The binder, an antibody Fv, covers a largely helical face of a DUF2007 domain-containing protein from Gammaproteobacteria, along with neighbouring loops.

Target sequence: MKPVYHPQNTIEAHLIRGMLAQQGIECVIQGEYLQGGLGELPMAGTLAVLVSENTFDSAREIIASYEQSLLA

Starting design: VH: EVQLVESGGGVVQPGRSLRLSCAASGFTFSISFMHWVRQAPGKGLEWVAVIGHNGDQKYYADSVKGRFTISRDNSKSTLYLQMNNLRAEDTAVYYCARAGYPDDEETGYLSSTFDYWGQGTLVTVSS VL: QSVLTQPPSVSAAPGQKVTISCSGSSSNIGLLGVSWYQQLPGTAPKLLIYDNNKRPSGIPDRFSGSKSGTSATLGITGLQTGDEADYYCGTWDVRLNAWVFGGGTKLTVL

Predicted complex (target, then binder):
């Protein structure tokens, strides 16, 4: 499992999961429950979206499209 | 059986406040993202706000930012909407909606889909 | 104008087919799954289609969905008078950080 993105909060993390799921890419959201298992105030840089190494490049392509949409 | 029951609607004057509640049952409330969606009489659906499952991550529609506060109490399986400084354009039926994936026994998050809705509660803001 | 664009109305006879379009952008339909909602008169909305083309349990297969690029389409075949309702598309918009709905389409079965 390899980190592909570091979301700023759990809502963004689950949006990324949804984008990946549409393309059949499974992921793990690491650090969602780090602060006592509530996950309500994750710190920037403590959340990570992890994918398998064989899906990493495909996941990065999807996330790059997402990141590009934020800039326009 | 998933149920969402809104309450707290009523008739109020502009500038006043109301607090809406949504009682949830039949699912694990504490792992669900919850939304408020409203519909003015004779108009379409307008999204109002979302809250993350643990209560601190929130986004609002621009039309309500700074006036409305979404909150939740996971120990009571209840979603809230505090509406301050109400305006005539806030007149609507307010729906509570779960973000979920139909027939999924897990968290059910898939692209912020509203798989269950309450019946709605009417808020009327008029002089 | 709404972020997602739907025709205001469509109509067809019982037994016929109708399609309802939903036009968006690269910050919403282009990135995230589209869902469709039926609202019968006087009732709360009900999920018909999620993740572009999937049906919840209990929704008949005469309801279908698809997405191409930044547009989505709801298809209804074998129209029945009970299908008269308002239909909404929706998804998240990542630039607005908000859920967005289409303006709704009123279906009349004549």
């Amino acid at each position: 499992m390899k980190p592909v993105y570091h979301p700023q909060n759990t809502i963004e993390a689950h949006l990324i999961r949804g984008m990946l799921a549409q393309q059949g890419i499974e992921c793990v959201i690491q650090g969602e429950y780090l602060q006592g298992g509530l996950g309500e105030l994750p710190m920037a840089g403590t959340l990570a979206v992890l994918v398998s190494e064989n899906t990493f490049d495909s996941a990065r392509e999807i996330i790059a499209s997402y990141e590009q949409s934020l800039l326009a | 059986e998933v149920q969402l029951v809104e309450s707290g609607g009523g008739v109020v004057q502009p500038g006043r406040s109301l607090r809406l509640s949504c009682a949830a049952s039949g699912f694990t409330f504490s792992i669900s993202f919850m939304h408020w969606v409203r519909q003015a009489p004779g108009k379409g659906l307008e999204w109002v706000a979302v809250i993350g499952h643990n209560g601190d991550q929130k986004y609002y529609a621009d039309s309500v930012k700074g006036r409305f506060t979404i909150s939740r109490d996971n120990s009571k399986s209840t979603l809230y909407l505090q509406m301050n400084n109400l305006r005539a354009e806030d007149t609507a039926v307010y729906y509570c909606a779960r973000a979920g994936y139909p027939d999924d026994e897990e968290t059910g998050y898939l692209s912020s889909t509203f798989d269950y809705w309450g019946q709605g509660t009417l808020v009327t803001v008029s002089s | 104008q709404s972020v997602l664009t739907q025709p205001p109305s469509v109509s067809a006879a019982p037994g016929q087919k109708v399609t309802i379009s939903c036009s968006g952008s690269s910050s919403n339909i282009g990135l995230l799954g589209v869902s469709w909602y039926q609202q019968l008169p006087g009732t709360a909305p009900k999920l018909l289609i999620y993740d572009n083309n999937k049906r919840p349990s209990g929704i008949p297969d005469r309801f279908s969905g698809s997405k191409s690029g930044t547009s989505a389409t709801l298809g209804i075949t074998g129209l029945q008078t009970g299908d008269e309702a308002d239909y909404y598309c929706g998804t998240w918009d990542v630039r607005l950080n908000a859920w967005v709905f289409g303006g709704g389409t009123k279906l009349t079965v004549l």

Binder residues are marked VH or VL and numbered sequentially along each chain; unmarked residues belong to the target. Initially, VH lies against Asn9, Ile11, His14, Glu32 and Tyr33, while VL covers Leu15, Met19, Gln22 and the stretch from Ser65 to Ala72. All structures and binding outcomes here come from computer prediction, not measurement.

Problem: The first step makes VL L32V and N97F. VL Leu32 packs against Met19, and VL Asn97 has no steady partner. How does it compare with the start?

Solution: It ranks better and becomes the running best. VL Val32 touches Leu15 and Met19, and VL Phe97 meets Glu12 and Leu15. Covering the hydrophobic Leu15 probably helps, though the replacements share the credit.

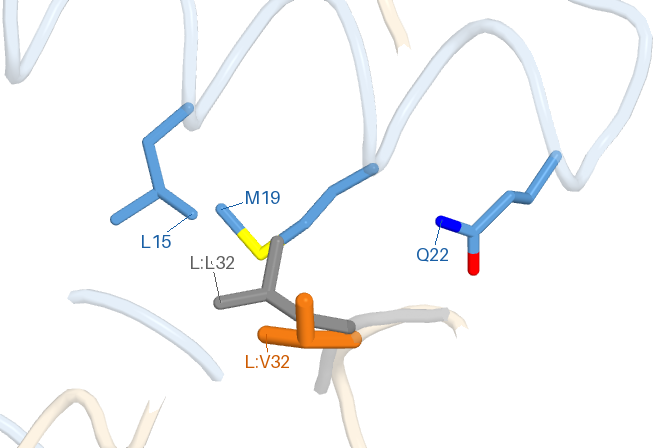
VL L32V near Leu15, Met19 and Gln22, with the old side chain gray, the new one orange and target residues blue. Throughout, dashed lines are the polar contacts of just the one model drawn; the text counts only contacts that most of the models share.

Problem: VH Asn54 makes no consistent contact, and VL Ser26 grazes Ser69. What do VH N54R and VL S26K do?

Solution: Computed binding holds level, so the running best stays. VH Arg54 only brushes Tyr33 and Glu40, and VL Lys26 Ser69. Neither charge finds a firm partner.

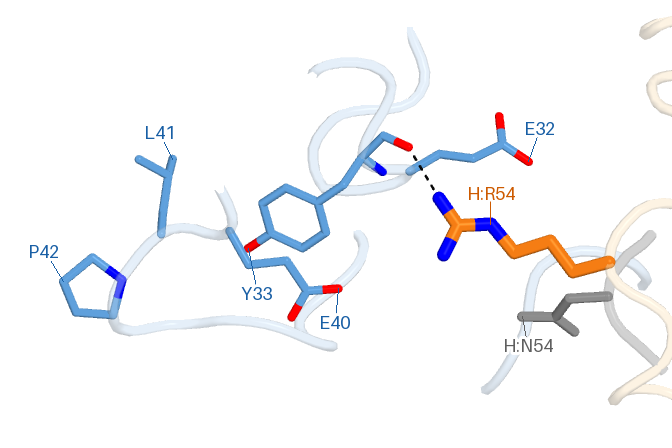
VH N54R near Glu32, Tyr33 and Glu40.

Problem: VH Tyr59 hydrogen-bonds to Asn9 and packs against Ile11, while VH Thr107 rests on Arg17. What follows from VH Y59W and T107Q?

Solution: The design ranks worse and is dropped. VH Trp59 touches Asn9 and Ile11 without the hydrogen bond, VH Gln107 hardly reaches Arg17, and VL Val32 leaves Leu15 and Met19. These losses apparently outweigh gains elsewhere.

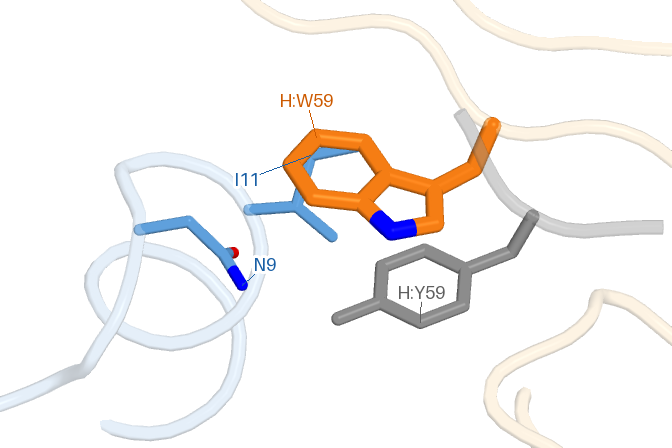
VH Y59W beside Asn9 and Ile11.

Problem: VH Phe33 lies against Thr10, Ile11 and His14, and VL Val94 against Tyr66 and Ser69. How do VH F33M and VL V94G fare?

Solution: Computed binding goes down sharply, and the pair is discarded. VH Met33 keeps only Ile11, and VL Gly94 skims Ser69 and Leu70. Losing a broad ring and a branched side chain likely loosens both patches.

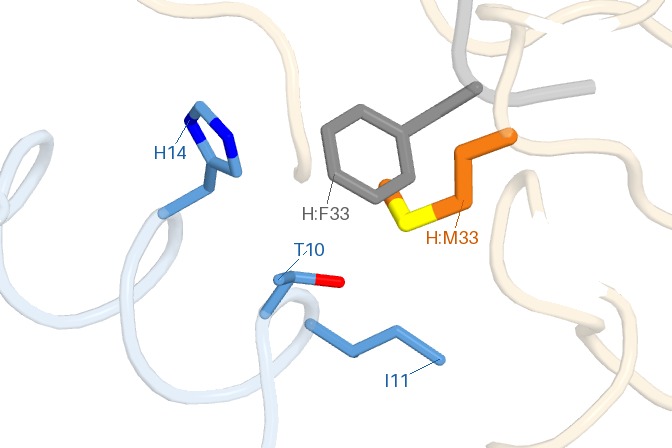
VH F33M with Thr10, Ile11 and His14.

Problem: VH T107D and L110W replace a threonine touching Arg17 and a leucine touching Ile11 and Leu15. Where does this step rank?

Solution: About level with the running best, which stays. VH Asp107 forms a salt bridge with Arg17, and VH Trp110 trades Ile11 for His14 while keeping Leu15. Salt bridges often add little, because both charges must shed water.

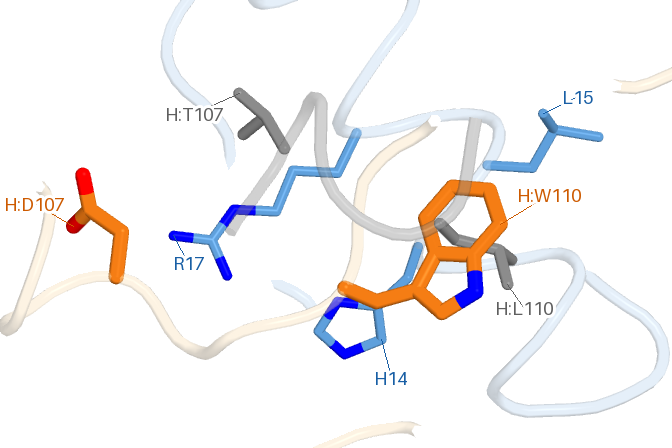
VH L110W and T107D near His14, Leu15 and Arg17.

Problem: VH Phe33 covers Thr10, Ile11 and His14, and VL Arg95 touches Ala72. What happens with VH F33A and VL R95I?

Solution: The variant ranks far worse and is rejected. The model cannot place it reliably, so its contacts are unknown. Removing the ring is a plausible cause, but is not tested alone.

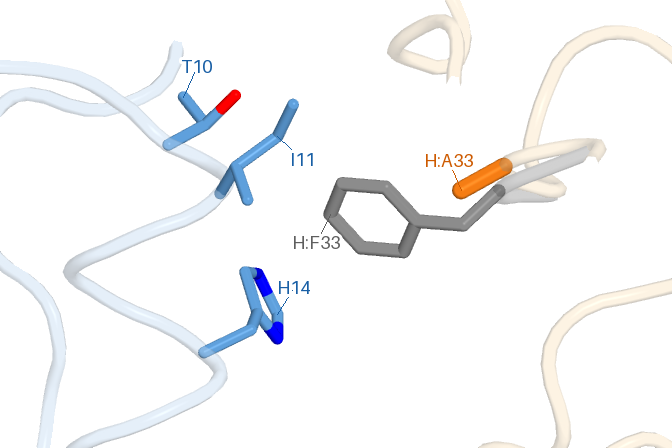
VH F33A, laid onto the earlier pose, with Thr10, Ile11 and His14.

Problem: The backbone of VL Gly33 hydrogen-bonds to Gln22, and VL Phe97 contacts Glu12 and Leu15. What is the effect of VL G33N and F97Q?

Solution: Computed binding goes far down, leaving the running best in place. No dependable pose emerges. A polar amide may be a poor substitute for a ring beside Leu15, though either replacement could be responsible.

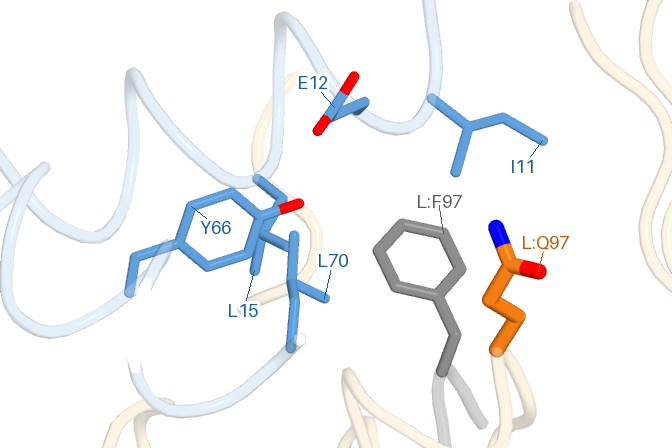
VL F97Q near Ile11, Glu12 and Leu15.

Problem: VH Gly52 scarcely reaches Ile11, and VL Gly33 has its backbone bond to Gln22. How does the design respond to VH G52I and VL G33V?

Solution: It ranks better, and both replacements are carried forward. VH Ile52 packs against Thr10 and Ile11, VL Val33 rests on Gln22, and VH Gln57 gains a bond to the Thr10 backbone. The branched side chains probably fill space the glycines left empty.

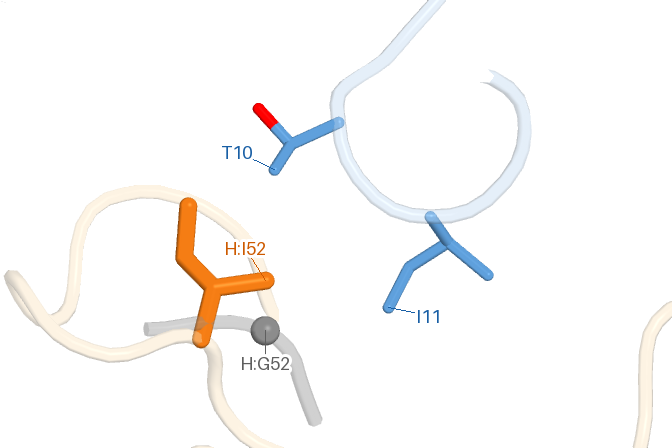
VH G52I beside Thr10 and Ile11.

Problem: VL Leu31 packs against Tyr66 and Ser69 and bonds to Gln22 through its backbone. VL Asn52 also hydrogen-bonds to Gln22. What comes of VL L31K and N52G?

Solution: This step ranks far worse and is abandoned. The binder docks differently, with VL Lys31 grazing Thr10 and Glu32 and VL Gly52 lacking a steady partner. The original pose may depend on the leucine, the Gln22 bond or both.

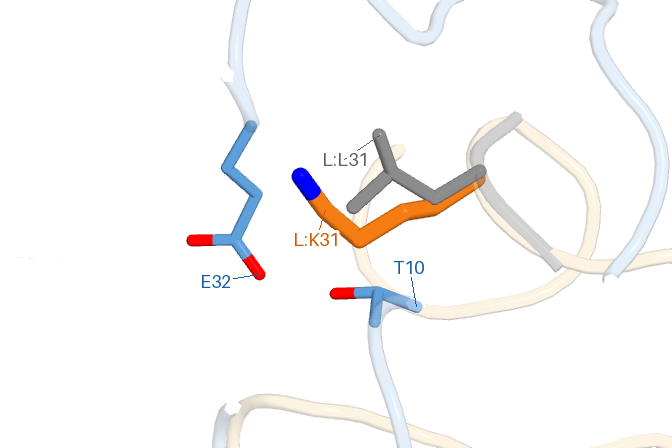
VL L31K near Thr10 and Glu32, with the old binder laid onto the new pose.

Problem: VH Gln57 touches Asn9 and hydrogen-bonds to Thr10, including its backbone. VL Phe97 now sits against Ile11. How do VH Q57E and VL F97N compare?

Solution: Computed binding goes down steeply, and neither is kept. VH Glu57 preserves the glutamine's contacts and adds a bond to Gln35, whereas VL Asn97 loses hold of the target. That points toward the missing ring as the likelier cause.

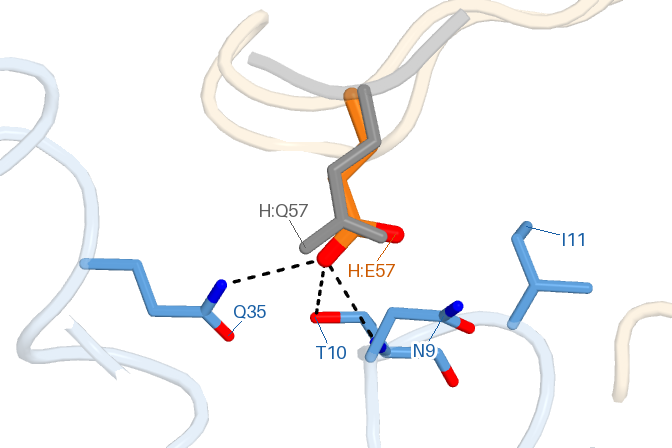
VH Q57E with Asn9, Thr10, Ile11 and Gln35.

Problem: VL Asn52 bonds to Gln22, and VL Val94 packs against Tyr66 and Leu70. What do VL N52Q and V94I bring?

Solution: The rank hardly moves, and the running best stands. VL Gln52 keeps the bond, while VL Ile94 keeps both contacts and adds Ser69. Each seems to preserve the chemistry its site needs.

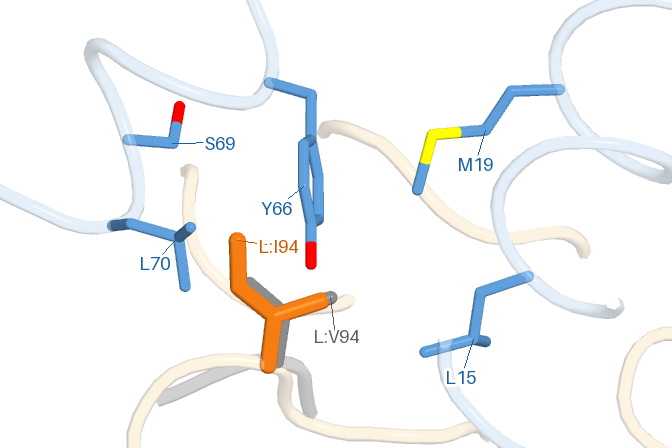
VL V94I near Tyr66, Ser69 and Leu70.

Problem: VH His53 lies against Glu32, and the backbone of VL Ser26 bonds to Ser69. What results from VH H53L and VL S26P?

Solution: The pair ranks worse and is set aside. VH Leu53 still touches Glu32 but offers its carboxylate no polar partner. VL Pro26, which lacks a backbone NH, only brushes Ser69. Either could account for the decline.

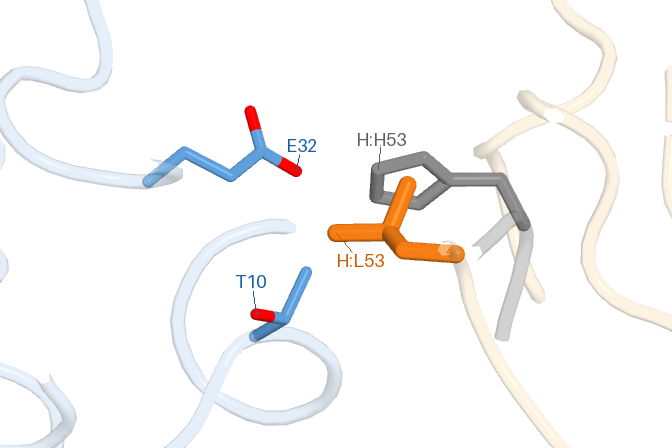
VH H53L beside Thr10 and Glu32.

Problem: VL Leu31 contacts Gln22, Tyr66 and Ser69, while VL Arg95 bonds to the Ser69 backbone and touches Ala72. How do VL L31G and R95S perform?

Solution: Computed binding goes down heavily, so the running best is unchanged. The binder adopts another pose, where VL Gly31 skims Thr10 and Gln35 and VL Ser95 has no lasting contact. Both shortened side chains presumably give up their grip around Ser69.

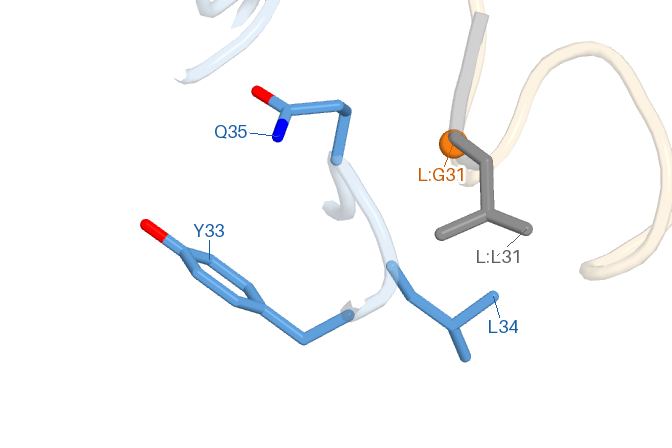
VL L31G near Tyr33, Leu34 and Gln35, with the old binder laid onto the new pose.

Problem: VH His53 touches Glu32, and VH Gln57 engages Asn9 and Thr10. Where do VH H53Y and Q57E leave the design?

Solution: It ranks better and takes over as the running best. VH Tyr53 hydrogen-bonds to Glu32 and packs against it, Thr10 and Leu34. Neighbouring VH Asn54 now bonds to the Tyr33 backbone and touches Leu34 and Gly36. Since VH Glu57 repeats the glutamine's contacts, the tyrosine is the likelier contributor, though it is not tested alone.

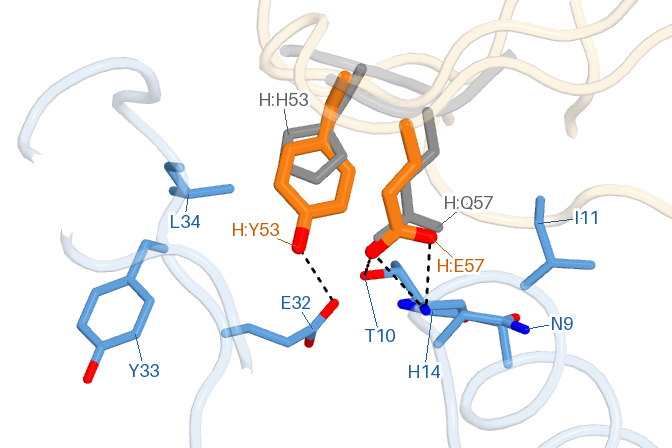
VH H53Y and Q57E with Asn9, Thr10, Glu32, Tyr33 and Leu34.

Problem: VH Tyr109 packs against His14 and Arg17, with a backbone bond to His14. VL Phe97 touches Asn9 and Ile11. What about VH Y109Q and VL F97V?

Solution: Computed binding goes down, and the step is not retained. VH Gln109 only grazes His14 and Arg17, and VL Val97 makes no steady contact. Hydrophobicity alone seems insufficient at VL 97 without the ring's reach.

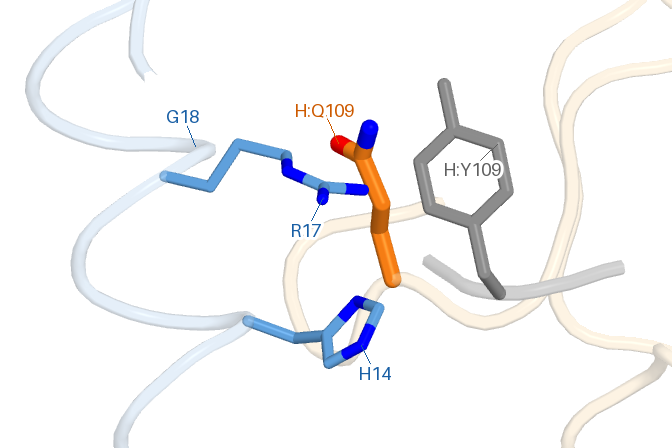
VH Y109Q near His14 and Arg17, with the old binder laid onto the new pose.

Problem: VH Phe33 rests on Ile11 and His14, and VL Arg95 on Ala72. What do VH F33R and VL R95Y produce?

Solution: The variant ranks far worse and is discarded. Its placement is too uncertain to read contacts from. A charge against Ile11 is probably costly, but the VL replacement may also matter.

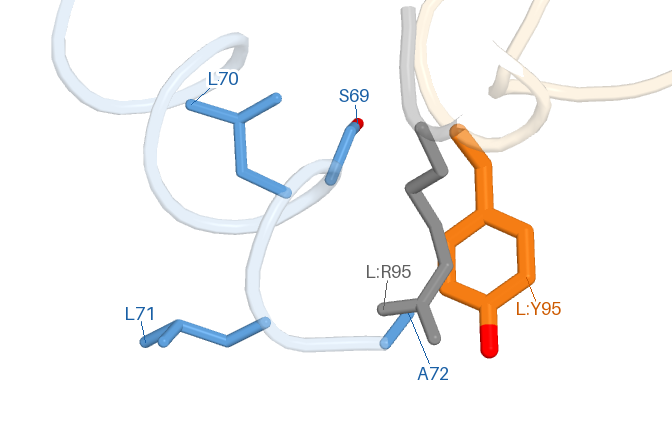
VL R95Y near Ser69, Leu70 and Ala72.

Problem: VH Ser111 brushes Ile11, and VL Asp51 brushes Gln22. How do VH S111G and VL D51E rank?

Solution: About the same, so the running best remains. VH Gly111 has no steady contact, and VL Glu51 still only skims Gln22. Both positions appear peripheral.

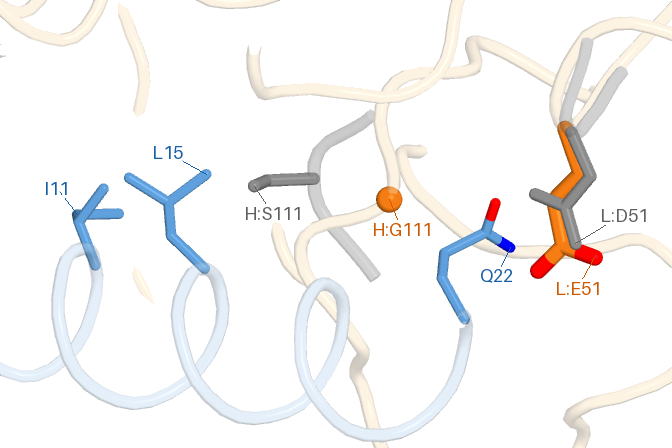
VL D51E and VH S111G near Ile11, Leu15 and Gln22.

The best design overall carries VH G52I, H53Y and Q57E with VL L32V, G33V and N97F. It ranks far better than the start, and its interface is predicted with confidence.

Final design: VH: EVQLVESGGGVVQPGRSLRLSCAASGFTFSISFMHWVRQAPGKGLEWVAVIIYNGDEKYYADSVKGRFTISRDNSKSTLYLQMNNLRAEDTAVYYCARAGYPDDEETGYLSSTFDYWGQGTLVTVSS VL: QSVLTQPPSVSAAPGQKVTISCSGSSSNIGLVVVSWYQQLPGTAPKLLIYDNNKRPSGIPDRFSGSKSGTSATLGITGLQTGDEADYYCGTWDVRLFAWVFGGGTKLTVL

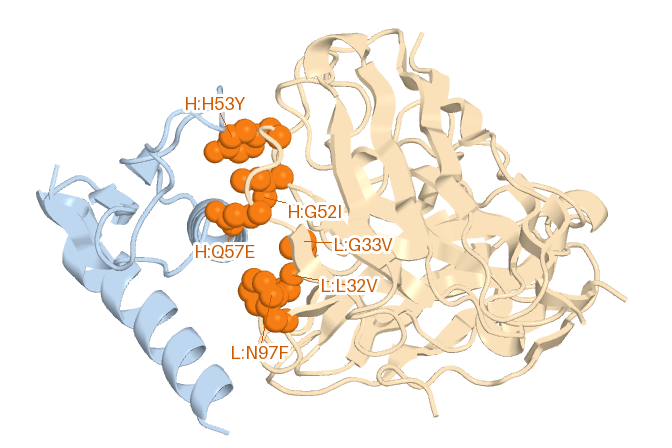
The final complex, with the target pale blue, the binder pale orange and side chains that differ from the start as orange spheres.

The predictions favor enclosing Ile11 and its neighbours in hydrophobic side chains: phenylalanines at VH 33 and VL 97, isoleucine at VH 52, tyrosine at VH 59 and tryptophan at VL 92, which also covers Leu15. Around this core, they favor tyrosine at VH 53 for Glu32 and Leu34, a hydrogen-bonding side chain at VH 57 for Thr10, and tyrosine at VH 109 for His14 and Arg17. On the other flank, leucine at VL 31 and valine or isoleucine at VL 94 suit Tyr66, valine at VL 33 suits Gln22, and arginine at VL 95 reaches Ala72.

Because replacements come in pairs, these individual preferences are inferences. The predictions argue against giving up the rings at VH 33 and VL 97, putting glycine at VL 31 or 94, or lysine at VL 31, and every step that replaces VL Arg95 ranks far worse. Extra charges at the rim bring no clear computed gain.